The target was rat cystatin-12: KFIEIDKNEEEFAMSMEHVLFHFNENQNDDFAYKFLRVRRSLRKKYTQKYLVDLEMGRTLCGKYDEDIDNCPLQEGPGEKKVRCTYIVETRVWVTEFTILNSTCVQT

The starting antibody Fv, numbered sequentially along each chain, was: VH: QVQLVQSGAEVKKPGASVKVSCKASGYTSTNYEINWVRQAPGQGLEWMGWIYLNFGVTDYAQKVQGRVTMTADTSTSTAYMDLRSLRSDDTAVYYCARTPFTVYGPGMDVWGQGTTVTVSS VL: DIVMTQTPLSLSVTPGQPASISCKSSQSVVEYYGVNALYWYLQKPGQPPQLLIYEASNRYSGVPDRFSGSGSGTDFTLKISRVEAEDVGIYYCMQDLNGRITFGQGTKVEIK

Predicted complex (target, then binder):
């Protein structure tokens, strides 16, 4: 059973950063995506399993560039946005993240 | 064309349970959420909870927490809402409504026809 | 929970005249990129609710252009430029900022 949590909780924030990194590593696009919006921030009661439902947008930077967060989004013909829901098990004390399930859609 | 078809009206006694079904048709994907919203006679809309079909993940309104279970069978594209320990103030029309999993989407855009549940002694 | 407060609760309108409904939230329903998680629904007599406006100002498919939504943050307005007989029913605002949905109390619109 998942319950709503504050998206600014440390464990959720780290989970969010991990899934963004995972998305950029595994997608075929040469451009990096950055965080746009948290749609849902949930944790499975009595566990370290998080549901991360977020939107990401394609930037002008490559996915191996540093400081992607400050990179402008592509607009107009290059605009591309993705919404993903991840189930992530997060063990902050060992900096370990396991993506248990994911579903993504794009514009 | 996307439709949600709900099970028929129910008459129950206090303390009983009711299970309402909501079958989706016209969809090519199970990538959506089903919200359950009820409306007591002469009253406004009250959100009860939602289920995301792909993961079976749920969240429930505080007022019904502990008494409600929402499930889904993705093989039949059917969502279920099971409300237990019924009280007379649970008398309402129960709606299911779909929220598509999209970037910048319309919210609850498709609604079932409603299921009247009457709880009386 | 975010409380949604509608005013007025009842509105009686001469056909062809404008109508305006206010919805206020107890806290901001704006997401990081300026998207308002605010929705308007119409429930006609004997029918399930139907979506009119999503994300504060976008008309849903098939909704006549006499309906418009505006506002941001905590203060939102639905306007009907010329009320028609088919517009009677109860209007609800709704927020879905974090997936825990709440509705306003509803505004009943009827024709004089």
């Amino acid at each position: 059973k998942f319950i709503e949590i504050d998206k600014n909780e440390e464990e959720f924030a780290m989970s969010m950063e991990h899934v963004l990194f995972h998305f950029n590593e595994n997608q075929n696009d040469d451009f990096a995506y950055k965080f746009l919006r948290v749609r849902r921030s949930l944790r499975k009661k009595y566990t370290q399993k998080y549901l991360v439902d977020l939107e990401m947008g394609r930037t002008l930077c490559g996915k191996y560039d540093e400081d992607i967060d400050n990179c402008p989004l592509q607009e107009g013909p290059g605009e591309k946005k993705v919404r993903c829901t991840y189930i992530v098990e997060t063990r902050v004390w060992v900096t370990e993240f396991t993506i248990l399930n994911s579903t993504c859609v794009q514009t | 064309q996307v439709q949600l078809v709900q099970s028929g009206a129910e008459v129950k006694k206090p303390g009983a349970s009711v299970k309402v079904s909501c079958k989706a048709s016209g969809y090519t994907s199970t990538n959506y959420e089903i919200n359950w919203v009820r409306q007591a006679p002469g009253q406004g809309l009250e959100w009860m909870g939602w289920i995301y079909l792909n993961f079976g993940v749920t969240d429930y309104a505080q007022k019904v927490q502990g008494r409600v279970t929402m499930t889904a069978d993705t093989s039949t594209s059917t969502a279920y809402m099971d409300l237990r320990s019924l009280r007379s103030d649970d008398t309402a029309v129960y709606y299911c409504a779909r929220t598509p999993f999209t970037v910048y989407g319309p919210g609850m855009d498709v609604w079932g026809q409603g299921t009247t549940v009457t709880v009386s002694s | 929970d975010i409380v949604m407060t509608q005013t007025p609760l009842s509105l009686s309108v001469t056909p062809g005249q404008p109508a305006s409904i206010s919805c206020k939230s107890s806290q901001s329903v704006v997401e990081y990129y300026g998207v308002n998680a605010l929705y308007w629904y119409l429930q006609k007599p004997g029918q399930p609710p139907q979506l009119l406006i999503y994300e504060a100002s976008n008309r849903y498919s098939g909704v006549p252009d006499r309906f418009s939504g505006s506002g941001s943050g905590t203060d939102f307005t639905l306007k009907i430029s010329r009320v028609e007989a088919e517009d009677v029913g109860i209007y609800y605002c709704m927020q879905d900022l974090n997936g825990r949905i709440t509705f306003g109390q509803g505004t009943k619109v009827e024709i004089k």

Every structure and outcome below reflects a computed view of the interface, not a laboratory measurement.

## Mutant 1

Together, heavy-chain E33D and V103P and light-chain Y32S greatly enhanced predicted affinity, and this mutant became the incumbent. In CDR-H1, E33 had formed salt bridges with target R40 and R83 while sitting near target D53; the shorter aspartate kept the R40 bridge and escaped that like charge. In CDR-H3, proline still lay against target K81–R83 and T107, trading E55 for V105. Light-chain residue 32 remained peripheral. Less repulsion and a stiffer loop are plausible explanations, but neither was isolated.

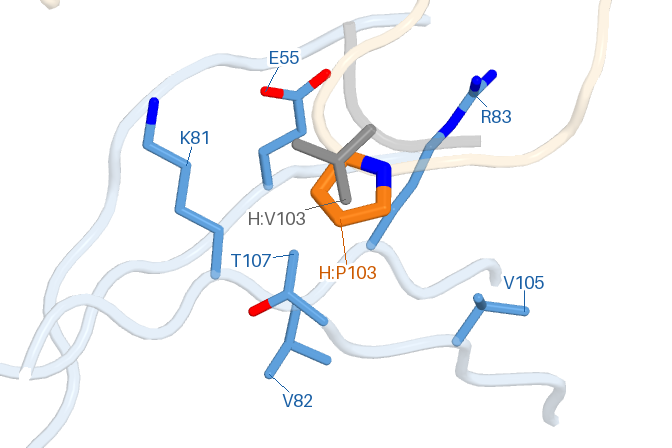
Heavy-chain V103P, old side chain gray and new orange, with target E55, K81–R83, V105 and T107 in blue. These views use one predicted model apiece and draw its polar contacts as dashes; the text follows the consensus of the predictions, so the two can differ.

## Mutant 2

With heavy-chain F55H and light-chain E31K and R100K in the binder, predicted affinity fell sharply. No reliable pose emerged, leaving only the old contacts as evidence. Heavy-chain F55 had covered target T85, I87, N101 and S102, a patch that may suit polar histidine less well. Light-chain E31 had rested on target R37, which could repel a lysine, and light-chain R100 had leaned on target E4.

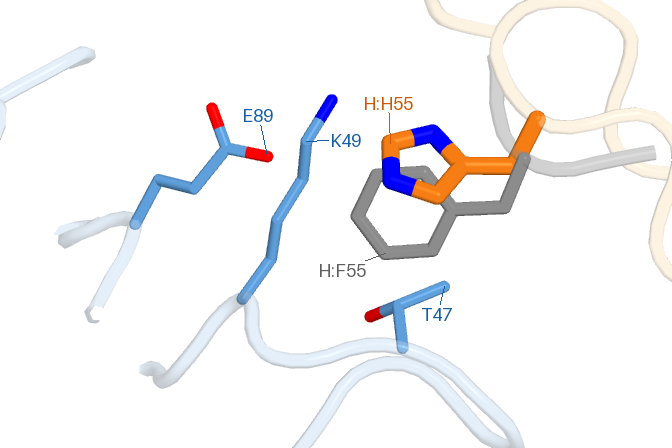
Heavy-chain F55H near target T47, K49 and E89, with the old binder superimposed on the new pose.

## Mutant 3

The modelled grip of the heavy-chain T102E variant neither tightened nor loosened, so the incumbent stayed. This CDR-H3 threonine had only grazed target R39, E55 and R83. Glutamate made a backbone hydrogen bond to R83, an interaction that needs no particular side chain, while some light-chain contacts slipped away.

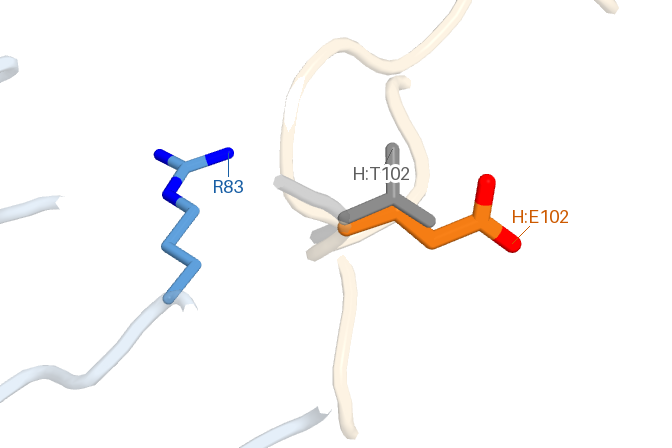
Heavy-chain T102E beside target R83.

## Mutant 4

In the variant with heavy-chain F101W and light-chain A37Y and G99Q, predicted recognition was far poorer. Heavy-chain F101 had lain across target R83, C84, T85 and V105; tryptophan left C84 and V105 for R40 and D53. The new light-chain tyrosine reached target V38 and R39, and the glutamine met R40, but CDR-H2 lost contacts with target L42 and L51. The combined bulk may have shifted the binder from its seat.

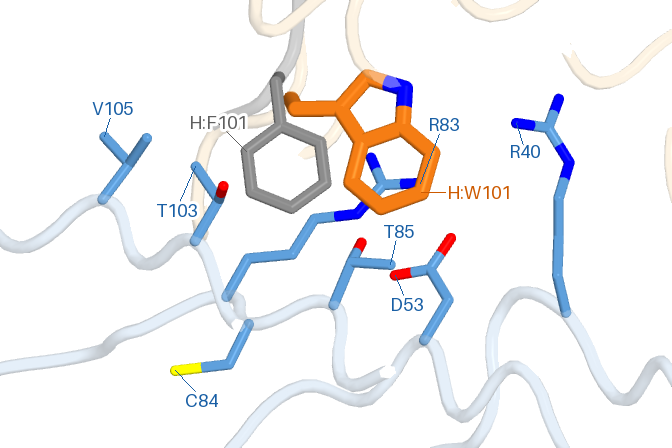
Heavy-chain F101W among target R40, D53, R83–T85 and V105.

## Mutant 5

The heavy-chain Y52E substitution greatly reduced predicted affinity. This CDR-H2 tyrosine had rested on target T85, and with glutamate the complex could not be placed with confidence. Since nothing else changed, the position probably needs a ring to cover that threonine, or tolerates a buried charge poorly.

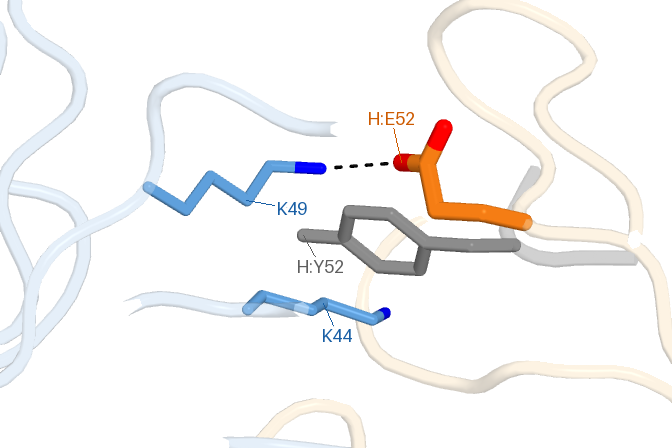
Heavy-chain Y52E near target K44 and K49, with the old binder overlaid on the new pose.

## Mutant 6

When heavy-chain D33E and P103V and light-chain V35T went in, computed affinity dropped steeply. Glutamate recovered the salt bridge to target R83 but again approached target D53. Valine covered much the same surface as proline, although neighbouring heavy-chain Y104 lost target K81. The light-chain threonine stayed on target R37. This suggested that one or both heavy-chain substitutions had mattered in mutant 1.

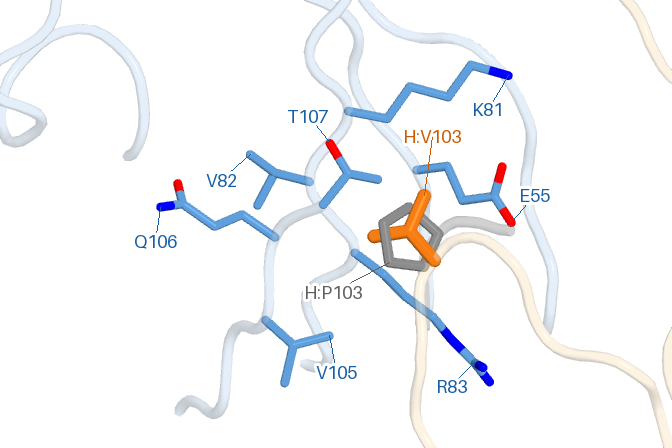
Heavy-chain P103V against target K81–R83 and V105–T107.

## Mutant 7

The predicted grip of the heavy-chain N31Q, D33Q and F101Y variant loosened greatly. Heavy-chain Q31 hydrogen-bonded to target T103, and the tyrosine added bonds to target T85 and T103. Heavy-chain Q33, however, offered target R40 only a neutral hydrogen bond in place of a salt bridge. The lost charge, or the cost of burying a hydroxyl, may have outweighed the new bonds.

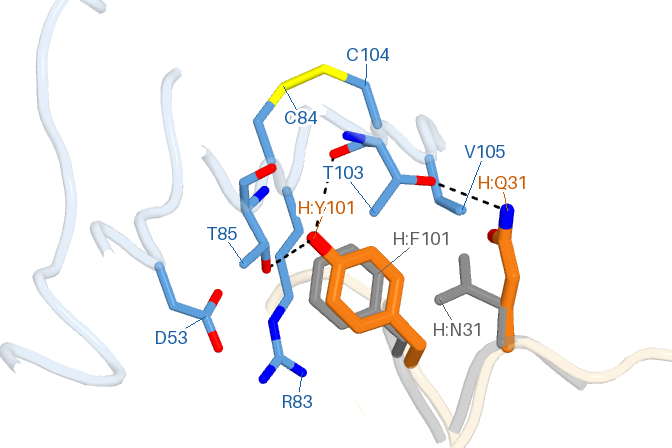
Heavy-chain F101Y and N31Q with target R83–T85 and T103–V105.

## Mutant 8

In the variant carrying heavy-chain W50Q and Y104Q and light-chain D96E, modelled recognition was intact, and the incumbent remained. Heavy-chain W50 had covered target R40 and L42, and heavy-chain Y104 had covered target K81 and T107; the glutamines instead hydrogen-bonded to R40 and K81, respectively. Light-chain E96 exchanged a backbone bond to target R37 for a salt bridge with R39. Polar contacts apparently compensated for the lost aromatic packing.

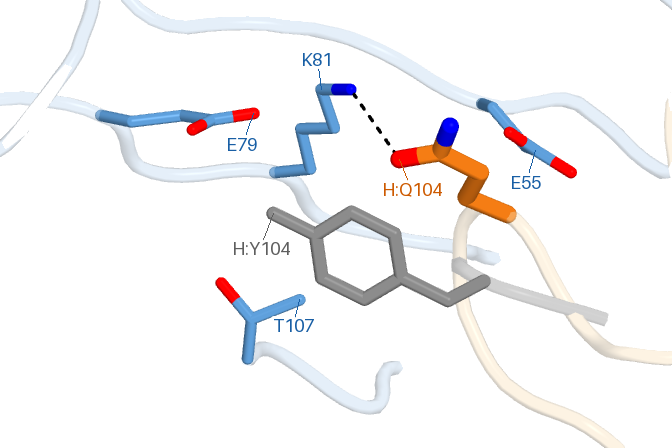
Heavy-chain Y104Q with target E55, E79, K81 and T107.

## Mutant 9

Heavy-chain Y52N with light-chain Y39Q and R100Y strongly reduced expected affinity. The asparagine gave up target T85, the glutamine lost tyrosine's hydrogen bond to target R37, and the new tyrosine only brushed target E4. The salt bridge between heavy-chain D33 and target R40 also disappeared. With losses on both chains, no single substitution could be blamed.

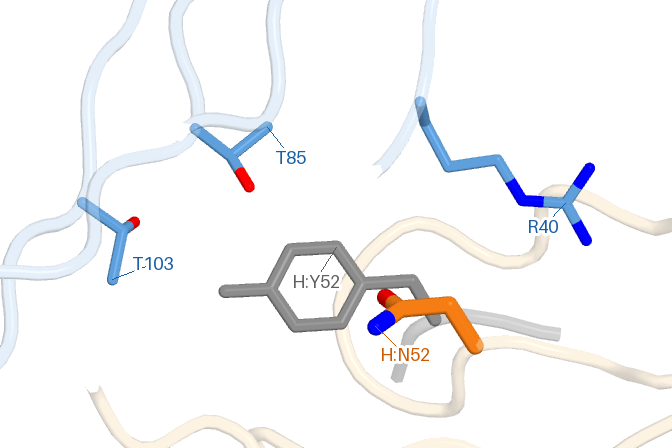
Heavy-chain Y52N with target R40, T85 and T103.

## Mutant 10

With heavy-chain G105Q and light-chain E31D and Y33W, predicted affinity fell a long way, and no dependable pose remained. The glycine had sat near target R39, perhaps without room for a side chain. In CDR-L1, E31 had bonded to the backbone of target V38, and Y33 had nestled against target M16, F35 and L36. A shorter acid and a larger ring might each disturb that fit.

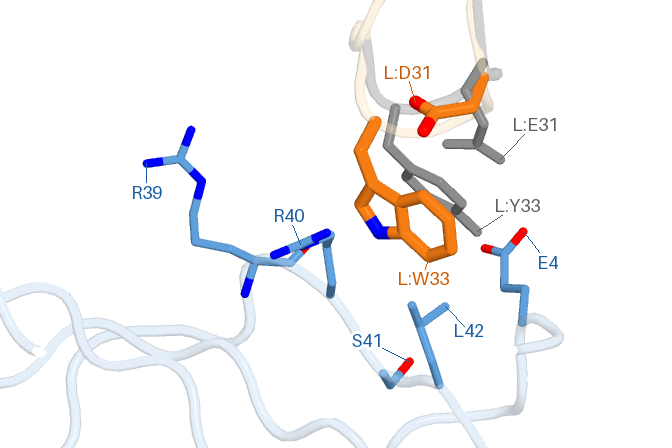
Light-chain Y33W and E31D near target E4 and R39–L42, with the old binder superimposed on the new pose.

## Mutant 11

The computed grip of the heavy-chain Y52F, N54K and T102E variant tightened, making it the incumbent. Phenylalanine kept target T85 and added T103, against which the lysine also settled, while heavy-chain N31 gained a hydrogen bond to that same threonine. Some light-chain contacts with target R37 and V38 were lost. Because T102E alone had been neutral, the CDR-H2 pair seemed the likelier source of the gain.

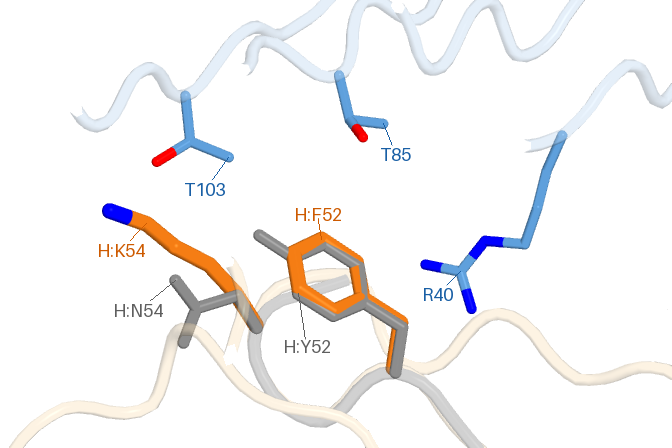
Heavy-chain Y52F and N54K with target R40, T85 and T103.

## Mutant 12

In the heavy-chain D33N, E102T and P103V variant, predicted recognition was much poorer, and the pose was uncertain. Asparagine removed the charge facing target R40, while valine replaced the proline lying on target K81–R83. Threonine had already served at heavy-chain position 102, so suspicion fell on the other two substitutions.

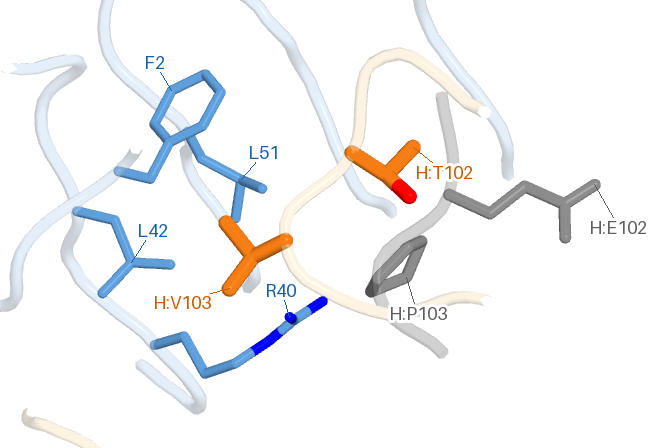
Heavy-chain P103V and E102T near target F2, R40, L42 and L51, with the old binder overlaid on the new pose.

## Mutant 13

The light-chain S32Y substitution was neutral for predicted affinity and was not kept. Tyrosine pressed against target F35 and L36, which serine had only skimmed, to no evident benefit. This reversion again pointed to the heavy chain as the source of mutant 1's gain.

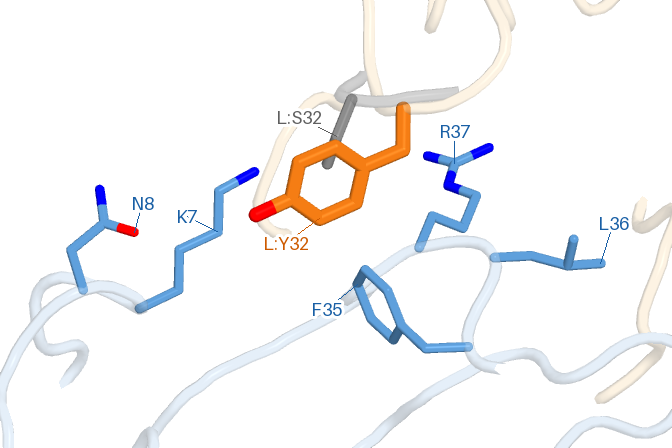
Light-chain S32Y with target K7, N8 and F35–R37.

## Mutant 14

When light-chain Y33F went into the binder, modelled affinity held, and the incumbent stood. Either ring lay on target L36, so the hydroxyl appeared dispensable at this largely hydrophobic contact.

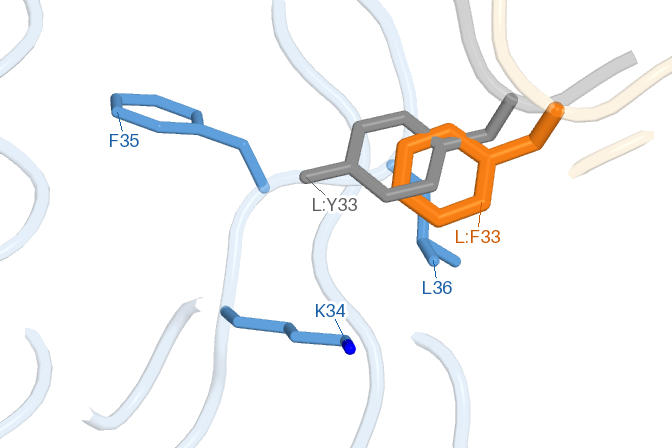
Light-chain Y33F beside target K34, F35 and L36.

## Mutant 15

The predicted grip of the heavy-chain K54T variant loosened. Both side chains touched target T103, and small gains elsewhere accompanied light-chain E31's loss of target R37. Lysine's reach or charge may have helped, but the contacts did not clearly explain the difference.

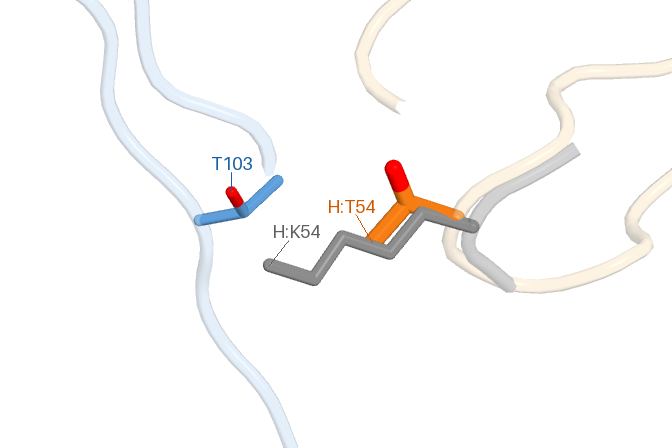
Heavy-chain K54T beside target T103.

## Mutant 16

With heavy-chain F101W and P103E and light-chain Y33W, computed recognition was far poorer, and no trustworthy pose was found. The tryptophans enlarged rings that had fitted against target R83–T85 and L36, respectively, and each had appeared in an earlier unfavorable combination. Glutamate might have complemented target K81 and R83, but it also removed proline's backbone constraint.

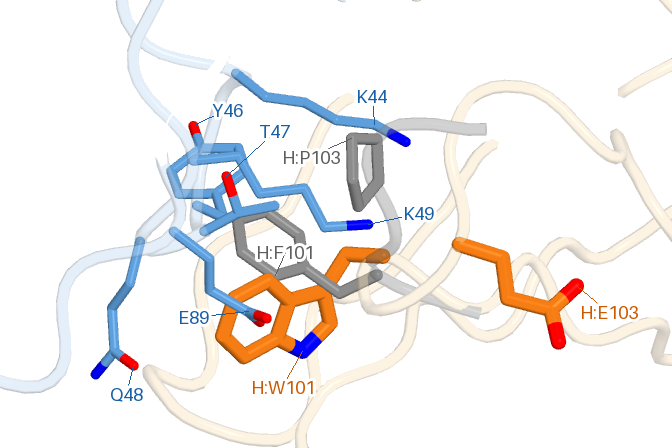
Heavy-chain F101W and P103E near target K44, Y46–K49 and E89, with the old binder superimposed on the new pose.

## Mutant 17

The heavy-chain V57I substitution left predicted affinity essentially unchanged and was not retained. Isoleucine kept valine's contacts with target F2 and L51 and extended to I87. This hydrophobic patch seemed to accommodate the extra carbon without rewarding it.

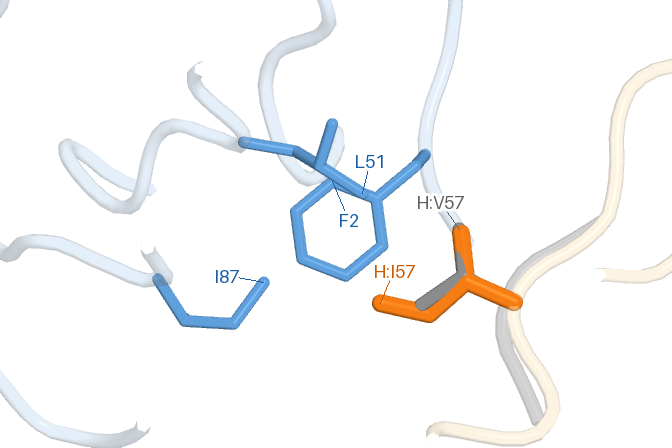
Heavy-chain V57I against target F2, L51 and I87.

## Mutant 18

With heavy-chain F52L, T58A and Y104F in place, expected affinity fell. Leucine only grazed target T85 and lost T103, both of which the ring had covered. Heavy-chain position 58 stayed marginal, while the new phenylalanine kept target K81 and added L36 and E55. Losing the ring at heavy-chain position 52 was the likeliest cause, consistent with mutants 5 and 9.

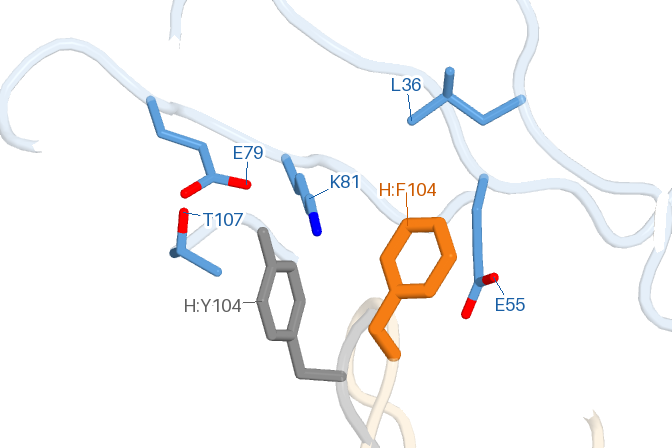
Heavy-chain Y104F with target L36, E55 and K81.

## Mutant 19

The modelled grip of the light-chain V29L variant tightened slightly, and it became the incumbent. Neither side chain made a lasting contact with the target, so any benefit was presumably indirect, perhaps through the shape of CDR-L1.

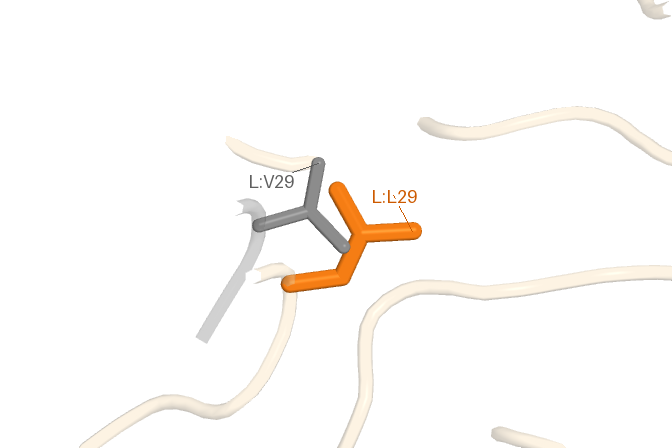
Light-chain V29L, with no target residue near enough to draw.

## What the predictions favored

Mutant 19 was the best design overall, with predicted binding far better than the start. It carried heavy-chain E33D, Y52F, N54K, T102E and V103P, and light-chain V29L and Y32S.

Its sequence was: VH: QVQLVQSGAEVKKPGASVKVSCKASGYTSTNYDINWVRQAPGQGLEWMGWIFLKFGVTDYAQKVQGRVTMTADTSTSTAYMDLRSLRSDDTAVYYCARTPFEPYGPGMDVWGQGTTVTVSS VL: DIVMTQTPLSLSVTPGQPASISCKSSQSLVESYGVNALYWYLQKPGQPPQLLIYEASNRYSGVPDRFSGSGSGTDFTLKISRVEAEDVGIYYCMQDLNGRITFGQGTKVEIK

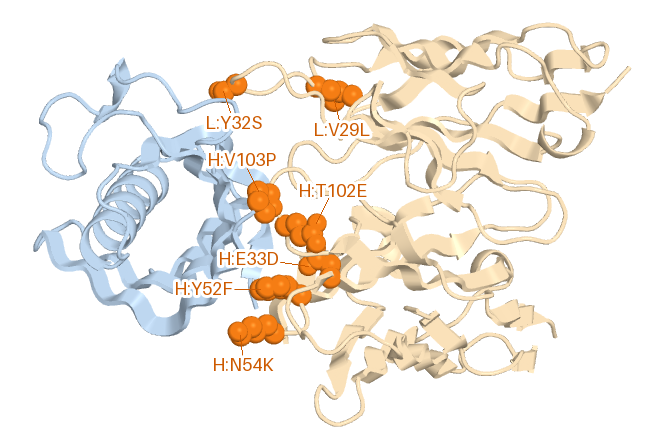
The final complex, target pale blue and binder pale orange, with side chains that differ from the start as orange spheres.

The predictions favored a heavy chain that laid aromatic rings across the target's strands around T85 and T103. The clearest case was heavy-chain position 52, where phenylalanine or tyrosine served, and nearby lysine beat threonine at position 54. Heavy-chain F55 and F101 on the same surface, D33 facing target R40, and heavy-chain P103 on target K81–R83 also appeared preferred, although that evidence came from combined substitutions.

There was more latitude elsewhere: valine or isoleucine at heavy-chain 57 against target F2 and L51, threonine or glutamate at heavy-chain 102, and tyrosine or phenylalanine at light-chain 33 against target L36. The predictions argued against removing the ring at heavy-chain 52 and, less directly, against lengthening or neutralizing heavy-chain D33, replacing heavy-chain P103, or putting tryptophan at heavy-chain 101 or light-chain 33.